Q: What surface of the Tegunavirus tail fiber assembly protein does this 75-residue minibinder cover?

Target sequence: MKTKILKHIKGIKWSHNEDGGAYYKDVNGVDWYQQRNALPEGKIVVVVDSATNLVMVVIDSEPGKISLPVPLLCESVDVYQLECDMTTKKFESSYWNFENGQFVEVIKRNTPEENKTIQSQIIAECNTNIDILRDKVEYNLASDEDKKLLDIIKMYRIAVYDLDMANPTWPIKPF

Starting binder: MNLSRRRRRELARDLEKLKDYVEKNGVNQKAYEMFREIIKKYDILHEAVRILQSEGFDLDNMSAEDFKELLRKIA

This is the structural model for those sequences.
């Protein structure tokens, strides 16, 4: 369903602390609490990292309960009030960006180090299966399907080994 | 979180240093900067967001104990 932006408070940053409480101003120097108190109830409000567009907070009815993840998680946030079908439960089911007026589900990318760990795990599983199938072939216990699978797993292992860990395209697991 | 065992150990050490800093100095702008640098270094913003959502911390009035509990949940 389409998303309609009803209100956009841009570039909210931490300003100062006073009497044990944090205060924030938007890009125009306007107080956050003043603007929060003016938001109508009954429409969903989202807090978005200004730099990455990551949706960090979703509140579906009570704007006065919003607290900002600034400066804890990021330096600046945008706050939107929306007419849309996003809910707190849908938000909690995944990670979301808010880009060009639309919610976009985020697919987290692995680092090269994380990918090397995944690669090693895949290769170890391949090695175990290849050892078993090779033993079956050696003792004339392998079916024609076993022999085909052995070749397929060997090719799969090579493909996984040869991947660039910076941006891998993982082949489909054949077993 | 898709960190290697080594990277998880490094993360835990960095978080412990930040816990010690907060214990001695309280929650201040330097503590926030240190935390954001850890988030960036280990690419754990998504995890931190999820923990904040599930735990319900009052971000406007975060105490040293709240901050240390957040760090414990990440580690």
């Amino acid at each position: 369903m389409k998303t309609k932006i009803l209100k956009h408070i841009k570039g909210i940053k931490w300003s100062h602390n006073e009497d044990g409480g944090a205060y924030y101003k938007d890009v125009n120097g306007v107080d956050w609490y003043q603007q929060r108190n003016a938001l109508p109830e009954g429409k969903i409000v989202v807090v978005v990292d200004s730099a990455t567009n990551l949706v960090m907070v979703v509140i579906d009815s009570e704007p006065g309960k919003i607290s900002l993840p600034v400066p804890l998680l990021c330096e600046s946030v945008d706050v939107y009030q929306l007419e849309c079908d996003m809910t707190t439960k849908k938000f909690e089911s995944s990670y979301w960006n808010f880009e060009n007026g639309q919610f976009v589900e985020v697919i987290k990318r692995n680092t090269p180090e994380e990918n090397k760990t995944i690669q090693s795990q895949i290769i170890a599983e391949c090695n175990t299966n290849i050892d078993i199938l090779r033993d079956k072939v050696e003792y004339n216990l392998a079916s024609d399907e076993d022999k085909k699978l052995l070749d397929i797993i060997k090719m799969y292992r090579i493909a996984v080994y040869d991947l660039d860990m910076a941006n891998p395209t993982w082949p489909i697991k054949p077993f | 979180m898709n960190l290697s065992r080594r990277r998880r150990r490094e993360l835990a050490r960095d978080l412990e240093k930040l816990k010690d800093y907060v214990e001695k100095n309280g929650v201040n702008q330097k503590a926030y900067e240190m935390f954001r640098e850890i988030i960036k270094k280990y690419d754990i913003l998504h995890e931190a967001v999820r923990i904040l959502q599930s735990e319900g911390f009052d971000l406007d009035n975060m105490s040293a104990e709240d901050f240390k509990e957040l760090l414990r949940k990440i580690a």

A: It covers a largely hydrophobic target loop running from Ser67 to Glu75, along with nearby Leu54, Met56 and Tyr95 and an edge formed by Trp14, Ala22 and Tyr24. The binder meets these with its second, third and fourth helices and a connecting loop. All structures and binding effects here are model predictions, not experimental findings.

Q: The first candidate mutates aspartate 43 to asparagine, leucine 59 to tyrosine and asparagine 61 to arginine. Does it lose affinity?

A: Yes, predicted affinity falls sharply. Binder Tyr59 keeps leucine's contacts with target Leu68 and Pro69 and adds Ser67 and Leu72, while binder positions 43 and 61 contribute little before or after. These contacts do not explain the loss.

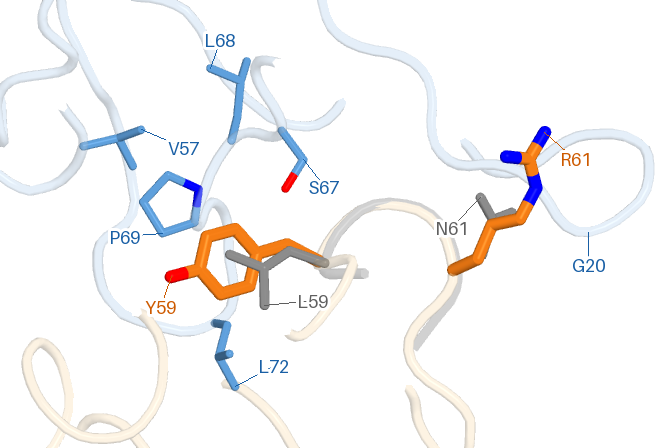
Leucine 59 to tyrosine and asparagine 61 to arginine near target Gly20, Leu68 and Pro69, with old side chains gray, new ones orange and target residues blue. Only one of the repeated predictions is pictured each time, with dashes for its possible hydrogen bonds; a bond that most other predictions lack is treated as absent in the text.

Q: Would arginine 36 to aspartate, aspartate 43 to glutamate and leucine 59 to phenylalanine make predicted binding weaker or stronger?

A: Much weaker, most likely, and no reliable placement emerges. Binder Arg36 normally hydrogen-bonds to the target's Pro71 backbone, lies along Leu72 to Cys74 and pairs with Glu75. A short, negative aspartate plausibly forfeits that, though the other mutations may contribute.

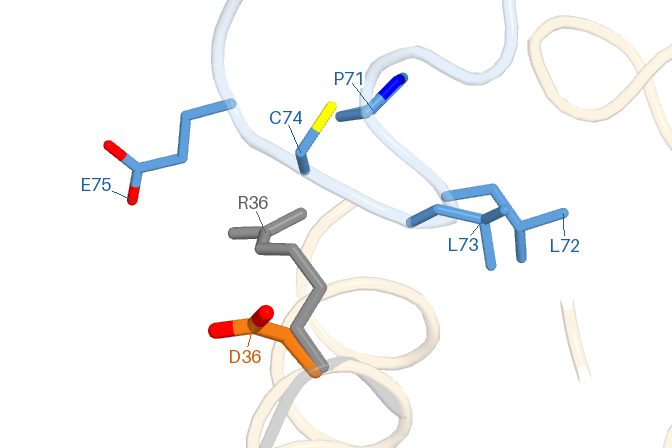
Arginine 36 to aspartate, overlaid on the lead's pose beside target Pro71 to Glu75.

Q: What follows from arginine 50 to phenylalanine with aspartate 60 to glutamate?

A: Decline, predicted to be large. Binder position 50 loses its packing against target Tyr95. Binder Glu60 keeps the backbone bond to target Ala22 and trades Tyr24 and Ser67 for Tyr33 and a salt bridge to the target's own Arg36. Either mutation could be responsible.

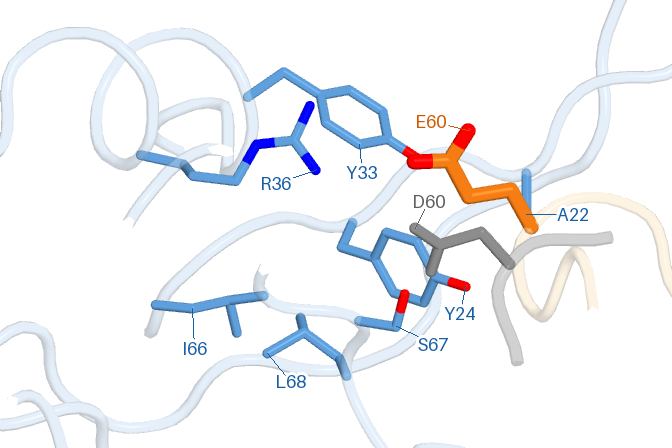
Aspartate 60 to glutamate among target Ala22, Tyr24, Tyr33 and Arg36.

Q: With leucine 3 to lysine and leucine 59 to asparagine, does the binder become less sticky?

A: Yes, less sticky in the prediction. Binder Lys3 only grazes the target. Binder Asn59 stays against target Leu68 and Pro69, adding a backbone hydrogen bond, while binder Arg36 slips off target Leu72. A polar amide may suit this greasy spot less than leucine.

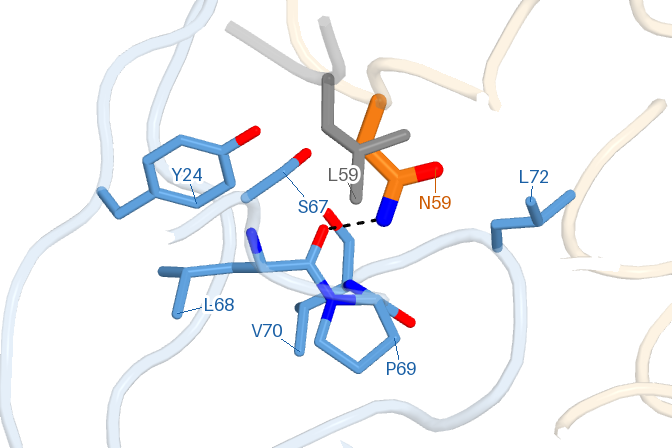
Leucine 59 to asparagine beside target Leu68 and Pro69.

Q: Do histidine 46 to phenylalanine, glutamate 47 to glutamine and glutamine 53 to arginine do anything to binding?

A: Yes, they are predicted to weaken it. Binder Phe46 still covers target Leu54 and Tyr95, and Gln47 makes no lasting contact. Binder position 53 leaves the target's Met56 backbone for Phe91, Ser94 and Tyr95. The cost may lie elsewhere, as binder Arg36 and Ile39 lose target Glu75 and Leu73 respectively.

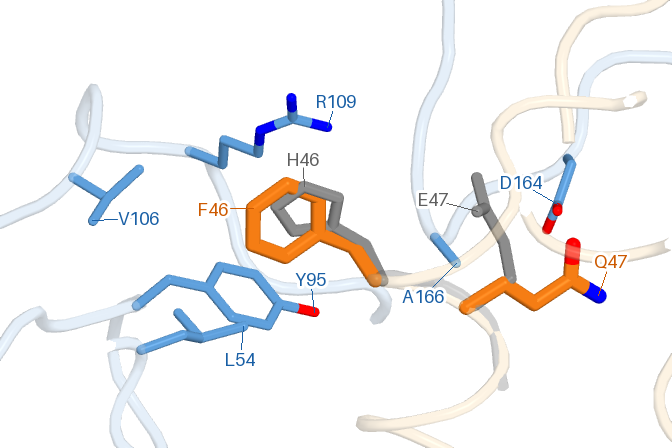
Histidine 46 to phenylalanine and glutamate 47 to glutamine near target Leu54 and Tyr95.

Q: Is affinity lost with asparagine 2 to glutamine and aspartate 60 to serine?

A: Yes, a great deal of computed affinity. Binder position 2 stays clear of the target, but Ser60 abandons target Ala22, Tyr24 and Ser67 for Trp14 and Asn17. The binder shifts and loses contacts with target Glu75, Leu54 and Met56, suggesting that aspartate helps hold it in register.

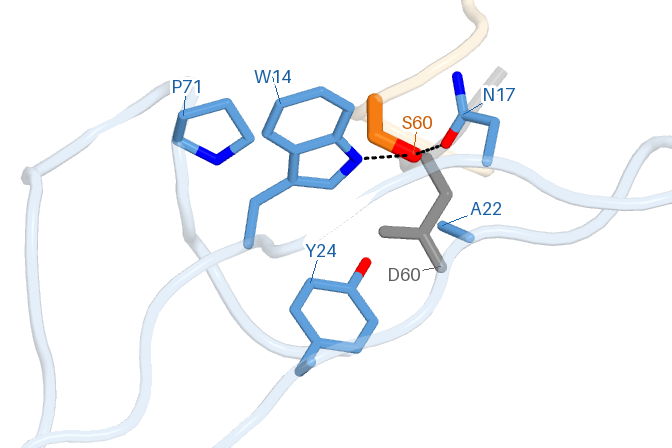
Aspartate 60 to serine among target Trp14, Asn17, Ala22 and Tyr24.

Q: With arginine 36 to leucine and arginine 50 to isoleucine, is the candidate predicted to bind more weakly or more strongly than the current lead?

A: Far more weakly, most likely, with no dependable binding mode. Neither branched hydrocarbon has arginine's reach or hydrogen-bond donors, which probably matters for the binder's contacts with target Pro71, Glu75 and Tyr95.

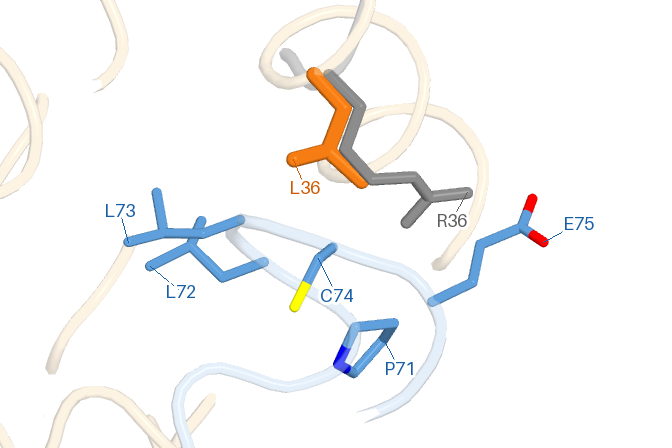
Arginine 36 to leucine, overlaid on the lead's pose beside target Pro71 to Glu75.

Q: What verdict describes lysine 30 to glutamate with asparagine 61 to histidine?

A: Improvement, as modelled, and this candidate becomes the current lead. Binder position 30 stays off the target, and His61, like asparagine, just brushes target Gly20 and Gly21. Binder Asp60 gains a hydrogen bond to target Tyr33, while some packing on Trp14, Leu72 and Leu73 fades. Any benefit seems indirect.

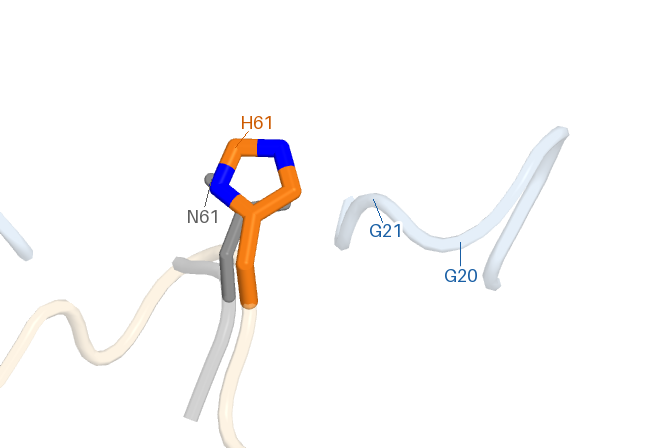
Asparagine 61 to histidine beside target Gly20 and Gly21.

Q: Do aspartate 43 to methionine and methionine 62 to isoleucine make it less sticky?

A: Yes, far less by prediction, and its position becomes uncertain. In the lead, binder Asp43 has no stable contact and Met62 only skims target Leu72, so lost contacts explain little. Both sit in loops, whose shape might be disturbed.

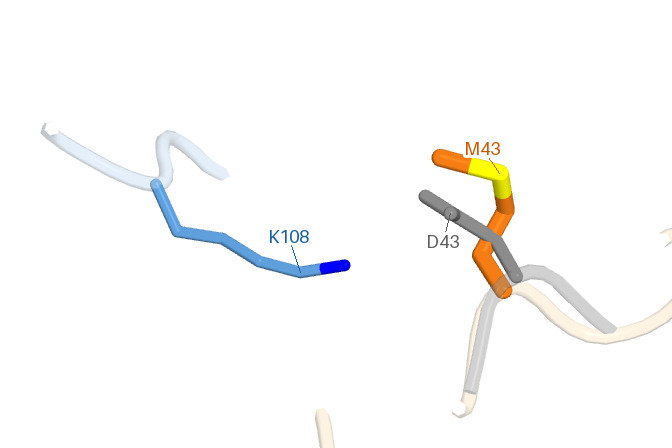
Aspartate 43 to methionine, overlaid on the lead's pose near target Lys108.

Q: Does arginine 36 to methionine with aspartate 43 to tryptophan affect binding at all?

A: Yes, it greatly weakens predicted binding, leaving no trustworthy pose. Methionine is long and flexible but cannot donate binder Arg36's hydrogen bond to target Pro71. Replacing Asp43 may also hurt.

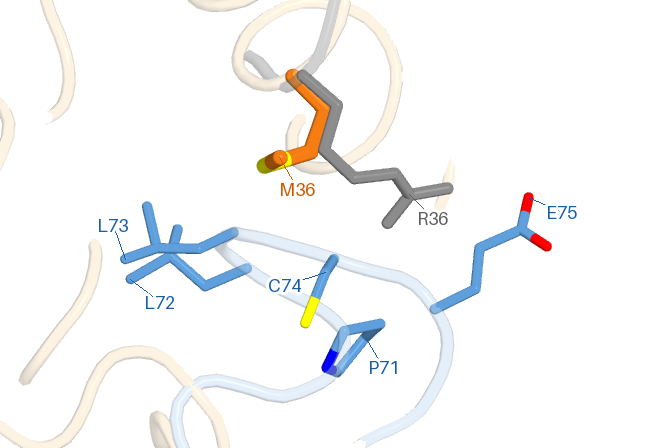
Arginine 36 to methionine, overlaid on the lead's pose beside target Pro71 to Glu75.

Q: Does affinity drop with aspartate 60 to leucine and phenylalanine 67 to tyrosine?

A: Yes, steeply in the model, which cannot place the binder with confidence. Leucine cannot reproduce binder Asp60's hydrogen bonds to target Tyr24 and Tyr33, and binder Tyr67 adds a hydroxyl where phenylalanine rests on target Leu72. Either could be costly.

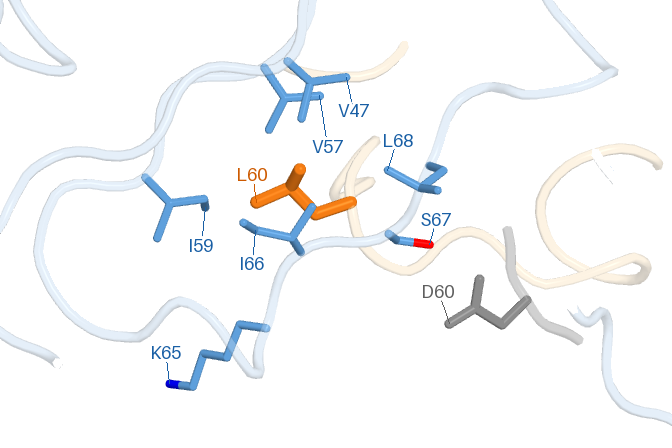
Aspartate 60 to leucine, overlaid on the lead's pose near target Ile66, Ser67 and Leu68.

Q: Would glutamate 47 to aspartate with valine 49 to asparagine make predicted binding weaker or stronger?

A: Stronger, most likely, so both mutations are carried forward. Binder Asp47 hydrogen-bonds to target Tyr95, which glutamate hardly reaches. Binder Asn49 keeps valine's packing on target Met56, bonds to its backbone and touches Leu73. The binder shifts, gaining target Trp14 and loosening at Leu68. The new hydrogen bonds plausibly drive the gain.

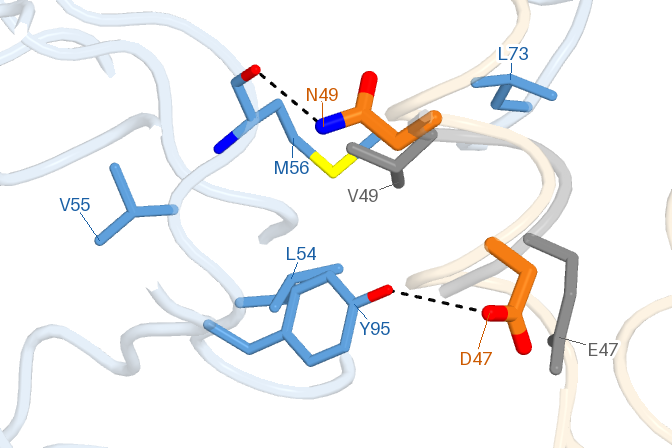
Valine 49 to asparagine and glutamate 47 to aspartate beside target Met56, Leu73 and Tyr95.

Q: What is the binding consequence of glutamine 29 to phenylalanine with glutamine 53 to methionine?

A: None, or nearly none, is predicted, and the lead stays. Binder Phe29 lies against target Trp14 as glutamine does, and Met53 firms up a faint contact with target Val57. The extra hydrophobic surface apparently buys little.

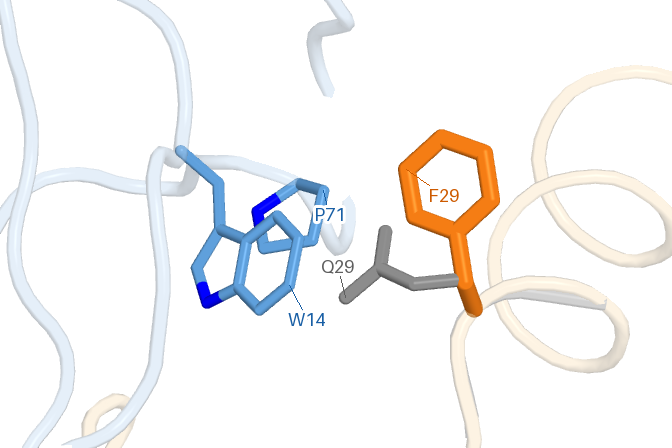
Glutamine 29 to phenylalanine near target Trp14 and Pro71.

Q: Is the binder less sticky with leucine 3 to histidine, aspartate 43 to asparagine and aspartate 60 to proline?

A: Yes, it is expected to be much less sticky. Binder positions 3 and 43 have little contact to lose. Binder Pro60 rests on target Ala22 but gives up the Tyr24 hydrogen bond, and proline has no backbone NH to offer. Some packing on target Glu75 and Leu72 also disappears.

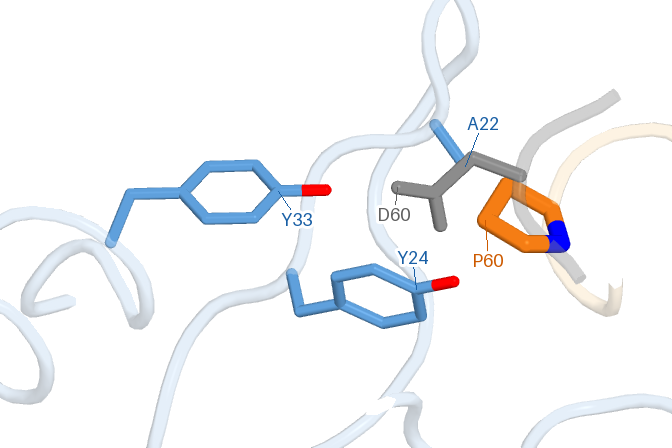
Aspartate 60 to proline near target Ala22, Tyr24 and Tyr33.

Q: Do phenylalanine 35 to valine and aspartate 60 to alanine do anything to binding?

A: Yes, they weaken computed binding severely. The smaller binder Val35 keeps target Leu72 but no longer reaches Leu73, and binder Ala60 exchanges the bond to target Tyr24 for a touch on Ala22. The pose shifts, perhaps because two supports shrink together.

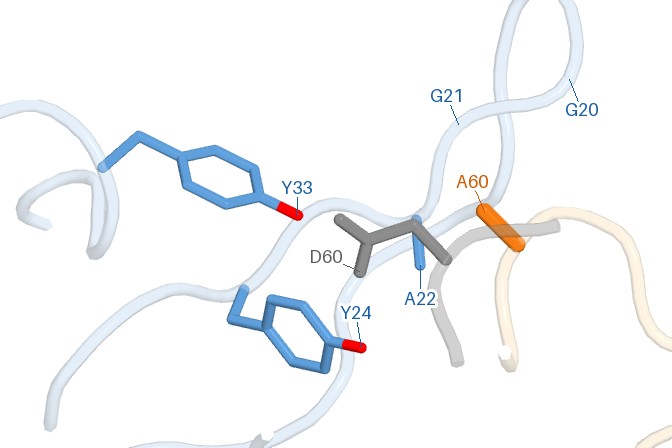
Aspartate 60 to alanine near target Gly20, Ala22 and Tyr24.

Q: Do arginine 5 to tyrosine, glutamine 29 to tyrosine and leucine 45 to tyrosine cost affinity?

A: Yes, predicted affinity falls. Binder Tyr5 makes no lasting contact, Tyr29 adds target Pro71 to Trp14, and Tyr45 keeps target Leu54 and Met56 while bonding to Asp49 and reaching Leu73. However, binder Arg50 loses its bond to target Phe91, and binder Arg36 leaves target Glu75. The bulkier rings may displace better interactions.

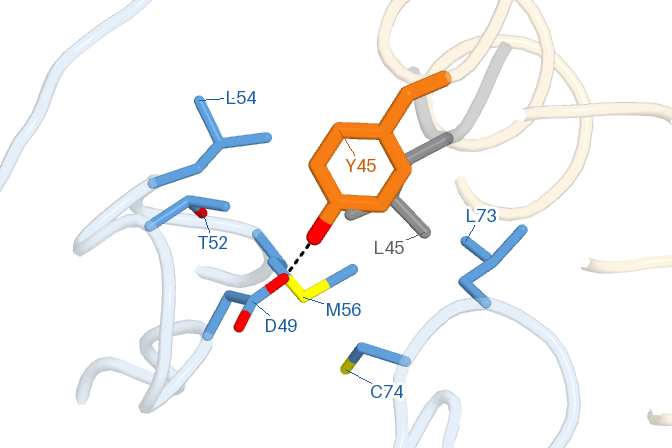
Leucine 45 to tyrosine among target Asp49, Leu54, Met56 and Leu73.

Q: With glutamine 53 to isoleucine, aspartate 60 to glutamate and methionine 62 to phenylalanine, is binding expected to be weaker or stronger?

A: Stronger, most likely, making this the current lead. Binder Ile53 packs against target Phe91, where glutamine only grazes Met56 and Val57, and Phe62 takes over methionine's contact with target Leu72. Binder Glu60 trades target Tyr24 for an Ala22 backbone bond, Tyr33 packing and a salt bridge to target Arg36. Glutamate's earlier loss may therefore reflect its partner, Phe50, although the background differs.

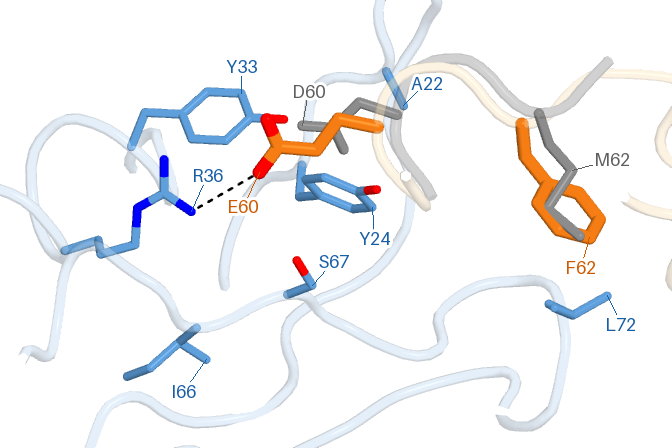
Aspartate 60 to glutamate and methionine 62 to phenylalanine near target Tyr33, Arg36 and Leu72.

Q: What verdict fits glutamine 29 to tryptophan, tyrosine 32 to leucine and histidine 46 to valine?

A: Decline, and a large one as modelled. Binder Trp29 stays on target Trp14, Leu32 swaps target Pro71 for Trp14, and Val46 keeps target Tyr95 but loses Leu54 and Ile107. The binder shifts and its Arg50 leaves target Phe91. Removing two rings probably undermines the fit.

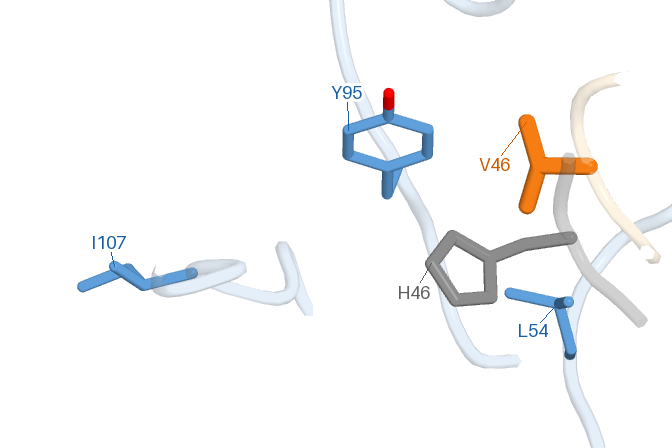
Histidine 46 to valine beside target Leu54, Tyr95 and Ile107.

Q: Which design is best overall?

A: The one combining Glu30, Asp47, Asn49, Ile53, Glu60, His61 and Phe62. It is predicted to bind far better than the start, with a confidently modelled interface.

Final binder: MNLSRRRRRELARDLEKLKDYVEKNGVNQEAYEMFREIIKKYDILHDANRILISEGFDLEHFSAEDFKELLRKIA

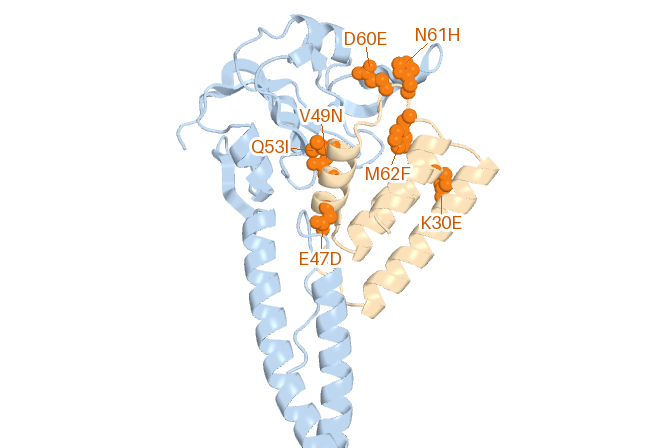
The final complex, with the target pale blue, the binder pale orange and side chains that differ from the start as orange spheres.

Q: What does this target want from a binder?

A: Every candidate carries several mutations, so individual preferences are inferences. The predictions favor hydrophobic cover for target Leu72 and Leu73, supplied by binder Tyr32, Phe35, Ile39, Leu45, Leu52, Phe62, Phe67 and Leu70, with binder Arg36 bonding to the target's Pro71 backbone.

On the binder's third helix, they favor His46, Asp47 and Arg50 around target Tyr95, Asn49 for the Met56 backbone, and Ile53 against Phe91. At binder position 60, they favor an acidic side chain facing target Tyr24, Tyr33 and Arg36, with leucine beside it at 59.

They argue against neutral residues at binder position 60, against replacing either binder Arg36 or Arg50, and against shrinking the rings at 32, 35 and 46. Larger aromatics at 29, 45 or 59 bring no predicted gain. Binder Asp43 also seems worth keeping despite its scant contact, since every candidate that replaces it fares much worse.